# Substitutions in a nanobody directed at a cobalamin-dependent protein

The target is a cobalamin-dependent protein from Actinomycetes.

Target sequence: MSPRRVVLVELARETTATHVARLLRDAGVEVVHAGYLESAEQIVRTVEQEDPDVVGLLGGPPPRGLREALGDVEVAAIGDKTPEEAAEMLAGVRTHTRHTPSDRAR

Starting nanobody (VHH), numbered sequentially along the chain: QVQLQESGGGLVQPGGSLRLSCAASGSNSTILKWGWYRQAPGKQREQVATIRSNGATNYADSVKGRFTISRDNAKNTVYLQMNSLKPEDTAVYYCNAVVATPDGDVEQSWGQGTQVTVSS

Here is the predicted structure of the unmutated complex.
């Protein structure tokens, strides 16, 4: 069984991403901390390279149209959640993963 | 603004083949993903196939093994090769492009649609 994989993207120069990453790793989640990205194109390129289960967006609203560009990859905008709430949200999708890694179409 | 022009639709017998084309024009914007979608009468539009700028493809289960999406970057064109056509493939087929904008967002462009009819 593969660990859940999260890409964290910062949409602003200062965010809680380091704190969120630590909480996720403590919970057994594989985390790629992508850092500050300025555009949907950069986010799409990173997701294509990393092939995550979910992209967490911190520090701002998602670029318009990003969900359509990413297709089946889950996009989670953190908004004003605390680092603990954000980590729970990003890790919480795992509560129903009693299966081997599954098709994202569902 | 990216503009999409579809071609290649028509009437074909079951078991036959068609190749749809969709050419993009009007901008040098980066296309992140191309798609073919279809809508049969009385049904919701569904995704048929997509191809990303890195070449990765995705297909609806109903068309896997029969349809192939491909693209020609030099011609700024995407294709849908449709083989072993069935009456259930009858629909209007739409080309879609997901386009990066200069302000860091993404827009979608849609073609006008081309009719595919599979009937004896």

All structures and binding outcomes described here are computed, not measured.

## Design 1

Substituting K to Q at position 33 and R to I at position 52 is a predicted loss for binding. In the starting binder, K33 in CDR1 hydrogen bonds to the backbone of target E68. Binder R52, in CDR2, forms a salt bridge with target E48 and hydrogen bonds to the backbone of target A69 and L70.

Q33 only grazes target A69, and I52 retains just the packing against target E48. A new hydrogen bond from binder S53 to target E48 apparently cannot replace two long, positively charged donors. The starting design remains the running best.

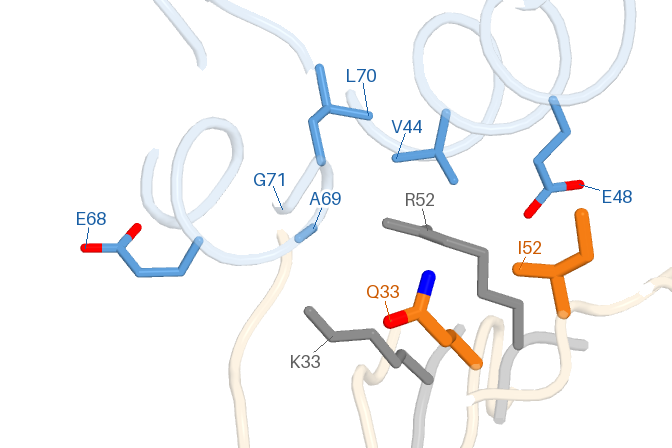
K to Q at position 33 and R to I at position 52 near target E48, E68, A69 and L70, with old side chains gray, new ones orange and target residues blue. Each close-up shows one of several predicted models, with close polar atoms joined by dashes; some don't hold up in repeat predictions, and the text doesn't count them.

## Design 2

With D to I at position 105, predicted binding is far worse than for the running best. Binder D105, in CDR3, lies against target R64, pairs with its charge and hydrogen bonds to its backbone. The variant cannot be placed reliably on the target. Isoleucine's side chain offers neither polar interaction, which probably contributes, and its branched shape may also fit poorly.

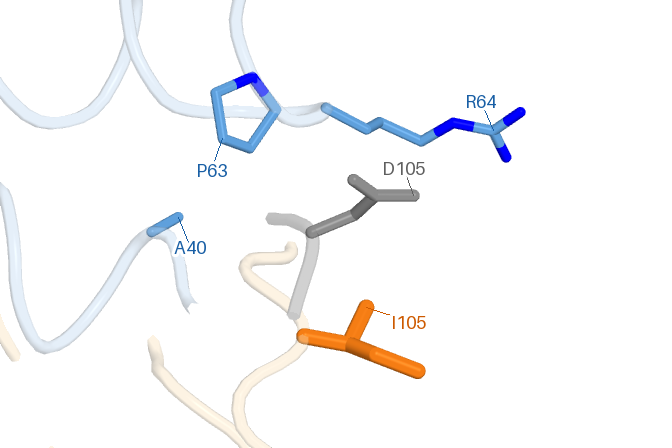
D to I at position 105, with target A40, P63 and R64.

## Design 3

The substitution N to Y at position 54 is predicted to be strongly affinity-reducing. Binder N54, in CDR2, rests against target E48, whereas the tyrosine variant has no well-defined binding geometry. A large aromatic ring may be hard to accommodate where a small amide meets this target helix.

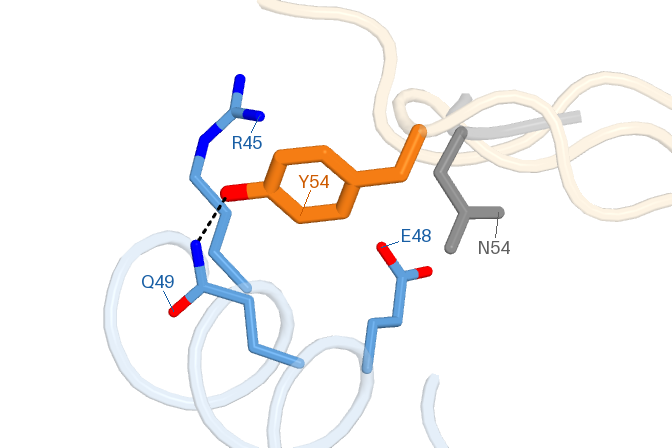
N to Y at position 54, with target R45, E48 and Q49.

## Design 4

Given N to K at position 54 and Q to H at position 108, the variant is expected to fall far short of the running best in binding. Beforehand, binder N54 contacts target E48, and Q108 in CDR3 contacts target E68. Lysine might seem a natural partner for glutamate, yet no dependable complex emerges, and the two substitutions' effects cannot be separated.

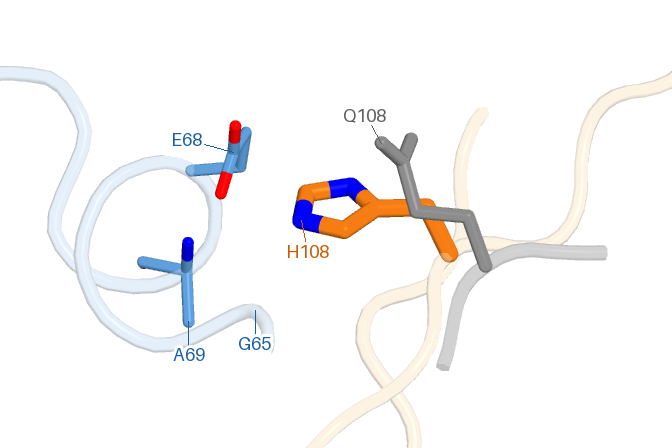
Q to H at position 108, with target G65, E68 and A69.

## Design 5

As for V to I at position 99, the binder is predicted to bind about as well as before. Neither side chain at this CDR3 position touches the target consistently, which may explain why an extra carbon is tolerated. Binder S53 loses its hydrogen bond to target R45, and binder Q108 its contact with target E68, without evident cost. The substitution is not retained.

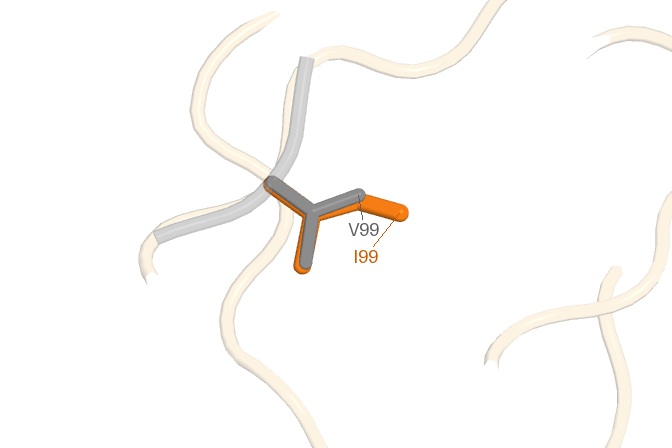
V to I at position 99, with no target residue near enough to draw.

## Design 6

With L to N at position 32 and N to S at position 58, computed affinity appears far lower than that of the running best. Binder L32, in CDR1, sits against target E41, while N58 in CDR2 only brushes target D72. The variant's placement is uncertain. Losing leucine's nonpolar surface is a plausible cause, although the pair does not isolate it.

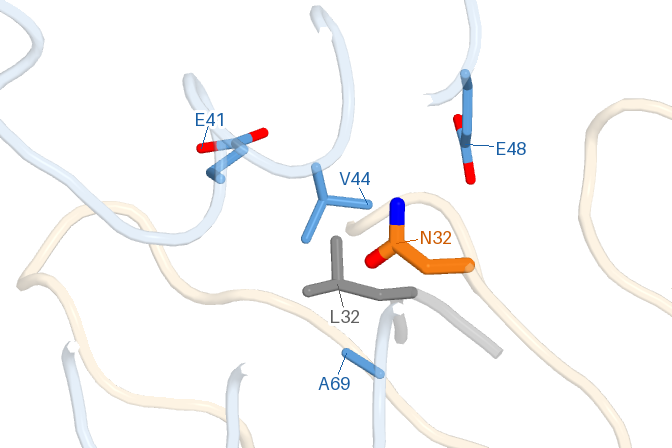
L to N at position 32, with target E41, V44, E48 and A69.

## Design 7

Substituting E to D at position 107 is a predicted win for binding. Binder E107, in CDR3, has no lasting target contact, but D107 forms a salt bridge with target R64, which binder D105 already engages. Because the charge is unchanged, the gain probably comes from geometry, with the shorter side chain holding its carboxylate where the arginine can reach it. This design becomes the running best.

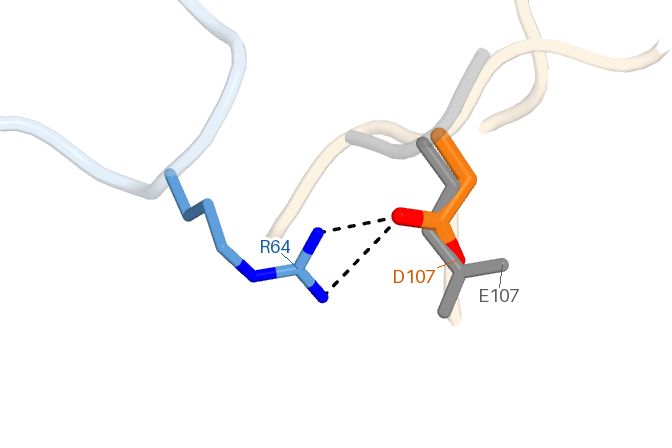
E to D at position 107, with target R64.

## Design 8

For R to K at position 52, modelled binding is worse than for the running best. Binder R52 forms a salt bridge with target E48 and a hydrogen bond to the backbone of target A69, while K52 merely lies against E48. Positive charge alone thus seems insufficient. Arginine's broad guanidinium group can donate hydrogen bonds across a wider span than lysine's amine, which likely suits these separate partners.

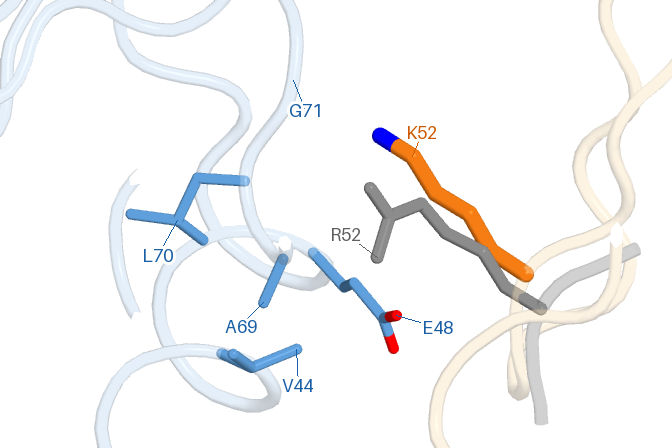
R to K at position 52, with target E48, A69 and L70.

## Design 9

Together, R to W at position 52 and D to Y at position 105 are predicted to be affinity-reducing. Binder W52 leans on target V47 and E48, and binder Y105 on target R64, but both positions lose their salt bridges and hydrogen bonds.

The binder also shifts. Its K33 gains a hydrogen bond to the backbone of target A69, and its S53 bonds to target E48. Meanwhile, its L32 leaves target E41 and its V106 loses a backbone hydrogen bond with target R64. Aromatic packing appears to be an incomplete replacement for the polar contacts.

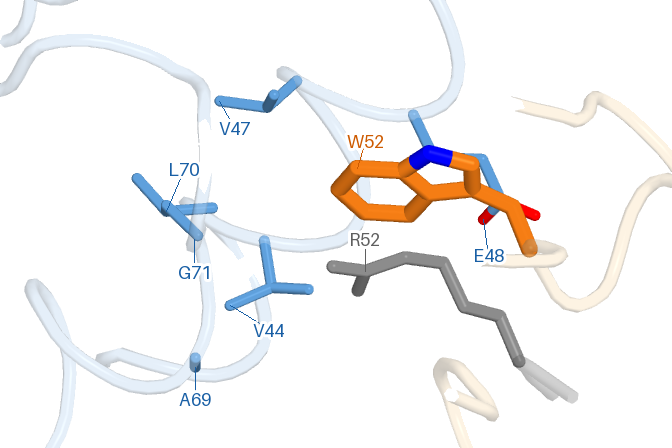
R to W at position 52, with target V47, E48, A69 and L70.

## Design 10

Given V to I at position 98 and V to A at position 106, the variant is expected to surpass the running best in binding. Both positions lie in CDR3. Binder I98 keeps valine's contact with target A69 and also reaches target E68. Binder A106 gives up target A69 but preserves the contact with target G65 and the backbone hydrogen bond with target R64.

Elsewhere, binder N54 regains contact with target E48, while binder R52 loses its salt bridge to that residue. Enlarging one side chain and trimming another may improve the fit around target A69, but neither can be credited alone. Both are carried forward alongside D107.

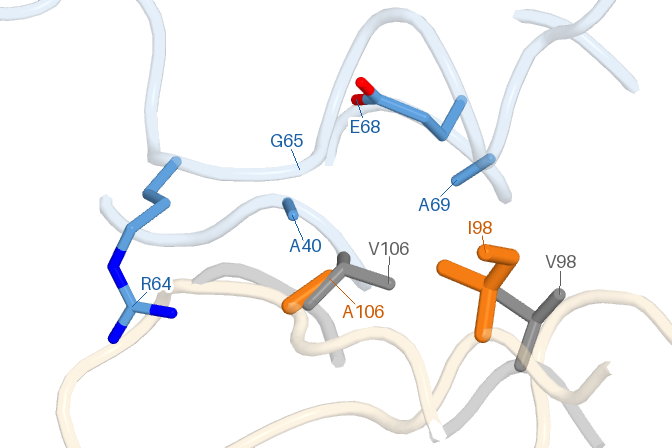
V to I at position 98 and V to A at position 106, with target R64, G65, E68 and A69.

## Design 11

As for N to G at position 54 with A to R at position 100, predicted binding ends up far worse. In the running best, N54 touches target E48 and A100, in CDR3, touches target E41. The variant has no credible bound arrangement. Glycine removes a contacting side chain, and arginine may be too bulky for alanine's place despite the nearby negative charge.

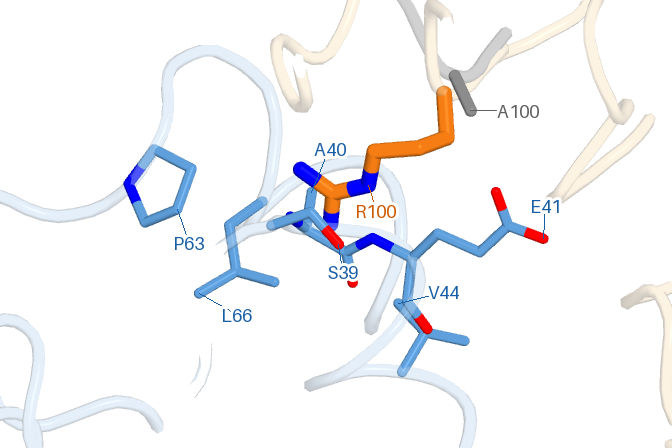
A to R at position 100, overlaid on the earlier design's pose, with target A40, E41 and V44.

## Design 12

With L to V at position 32 and G to S at position 104, modelled affinity seems much lower than that of the running best. Before substitution, binder L32 contacts target E41, and G104 in CDR3 shares a backbone hydrogen bond with target A40. Afterward, the binder's position is unresolved. Valine shortens the reach of position 32 and serine restricts a flexible backbone, so either could contribute.

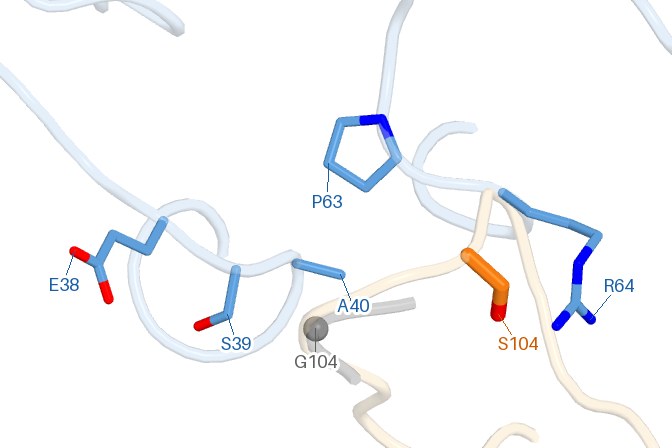
G to S at position 104, overlaid on the earlier design's pose, with target E38, S39, A40 and R64.

## Design 13

The combination of L to M at position 32 and A to K at position 100 is computed to be strongly affinity-reducing. Binder L32 and A100 both rest on target E41, and no trustworthy complex is obtained with their replacements. As in design 11, a long basic residue at position 100 may crowd the interface, though a second substitution again clouds the inference.

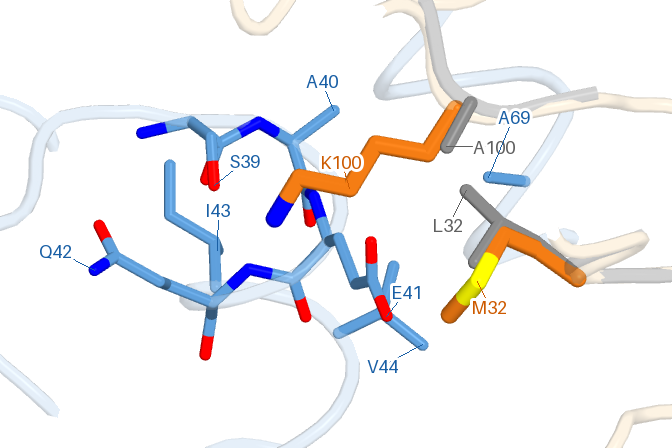
L to M at position 32 and A to K at position 100, overlaid on the earlier design's pose, with target A40, E41 and V44.

## Design 14

Given G to S at position 104 alone, the variant is expected to bind less well than the running best. Binder S104 keeps the backbone hydrogen bond with target A40 and adds contact with target S39, so the contacts do not explain the decline. Glycine may adopt the required loop shape more easily. The loss is smaller than in design 12, suggesting that valine at position 32 adds to the penalty there.

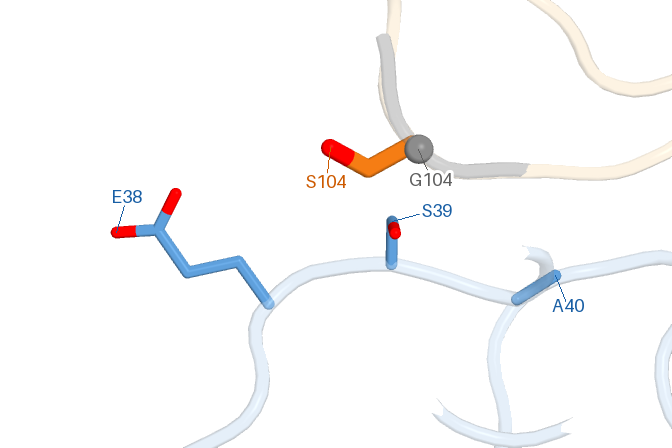
G to S at position 104, with target E38, S39 and A40.

## Design 15

Substituting N to W at position 58 counts as a predicted win for binding. Binder N58 scarcely reaches target D72, whereas W58 lies against target S102, D103, A105 and R106 at the C-terminal end of the sequence. The broad indole ring probably gives this segment a surface that asparagine cannot supply.

Binder K33 and framework Q47 also gain hydrogen bonds to the backbone of target R106, and K33 packs against that residue, although binder I98 loses contact with target E68. W58 joins the running best.

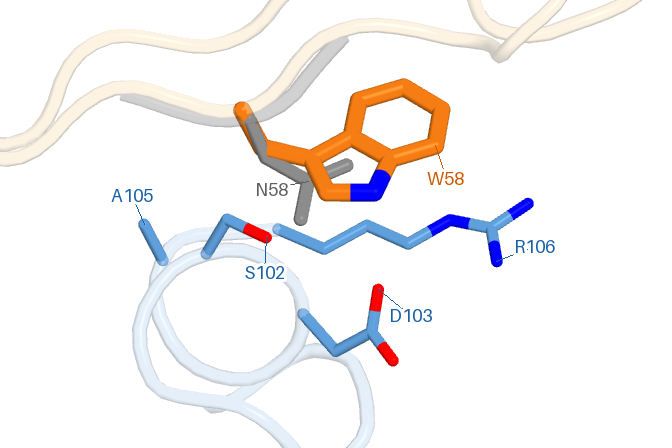
N to W at position 58, with the old binder overlaid on the new pose beside target S102, D103, A105 and R106.

## Design 16

For L to I at position 32 and A to G at position 106, computed binding is far worse than for the running best. Binder L32 meets target E41, while binder A106 touches target G65 and pairs with the backbone of target R64. The variant finds no convincing placement. Isoleucine's branching near the backbone could disturb packing, and glycine could loosen CDR3, but their individual roles are unknown.

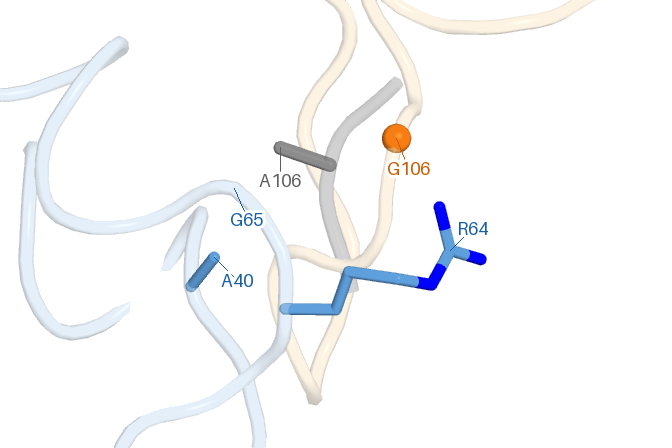
A to G at position 106, overlaid on the earlier design's pose, with target A40, R64 and G65.

## Design 17

The pairing of L to E at position 32 and N to V at position 54 is predicted to reduce affinity sharply. The binder adopts a different pose: E32 contacts target P61 instead of E41, and V54 skims target D80 instead of resting on E48. Repulsion between the new glutamate and target E41 may contribute, although variants with uncharged replacements at position 32 also fare badly. Neither substitution is retained.

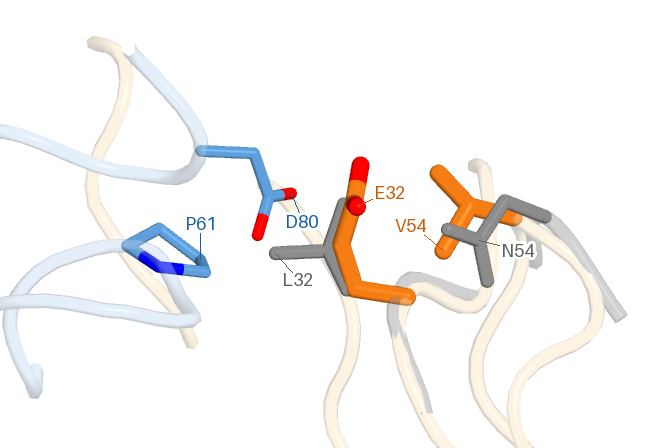
L to E at position 32 and N to V at position 54, with the old binder overlaid on the new pose beside target P61 and D80.

## Final design and target preferences

The overall best is design 15, carrying N to W at position 58, V to I at position 98, V to A at position 106 and E to D at position 107. It is predicted to bind far better than the starting design, and its interface is modelled with confidence.

Final sequence: QVQLQESGGGLVQPGGSLRLSCAASGSNSTILKWGWYRQAPGKQREQVATIRSNGATWYADSVKGRFTISRDNAKNTVYLQMNSLKPEDTAVYYCNAIVATPDGDADQSWGQGTQVTVSS

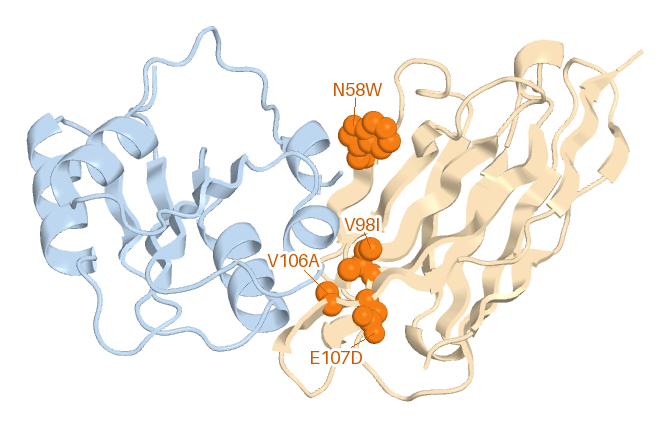
The whole final complex, with the target pale blue, the binder pale orange and side chains that differ from the start as orange spheres.

In CDR3, the predictions favor aspartates at positions 105 and 107, both forming salt bridges with target R64. They also favor small residues where the loop meets the target closely: binder G104 and A106 pair with the backbone of target A40 and R64, respectively, and binder A100 sits against target E41. Binder I98, against target A69, is favored in combination with A106.

In CDR2, the predictions favor arginine at position 52, which in the final complex again forms a salt bridge with target E48 and bonds to the target backbone at A69, L70, R104 and A105. Position 58 benefits from tryptophan's large aromatic surface against the target's C-terminal segment, where binder K33, Q47 and T50 add hydrogen bonds to target R106.

Binder L32 and N54, against target E41 and E48, appear best left unchanged, although most of that evidence comes from paired substitutions. The predictions disfavor exchanging the charged anchors at positions 52 and 105 for hydrophobic residues, enlarging A100 or G104, and adding a basic side chain simply because a target glutamate is nearby.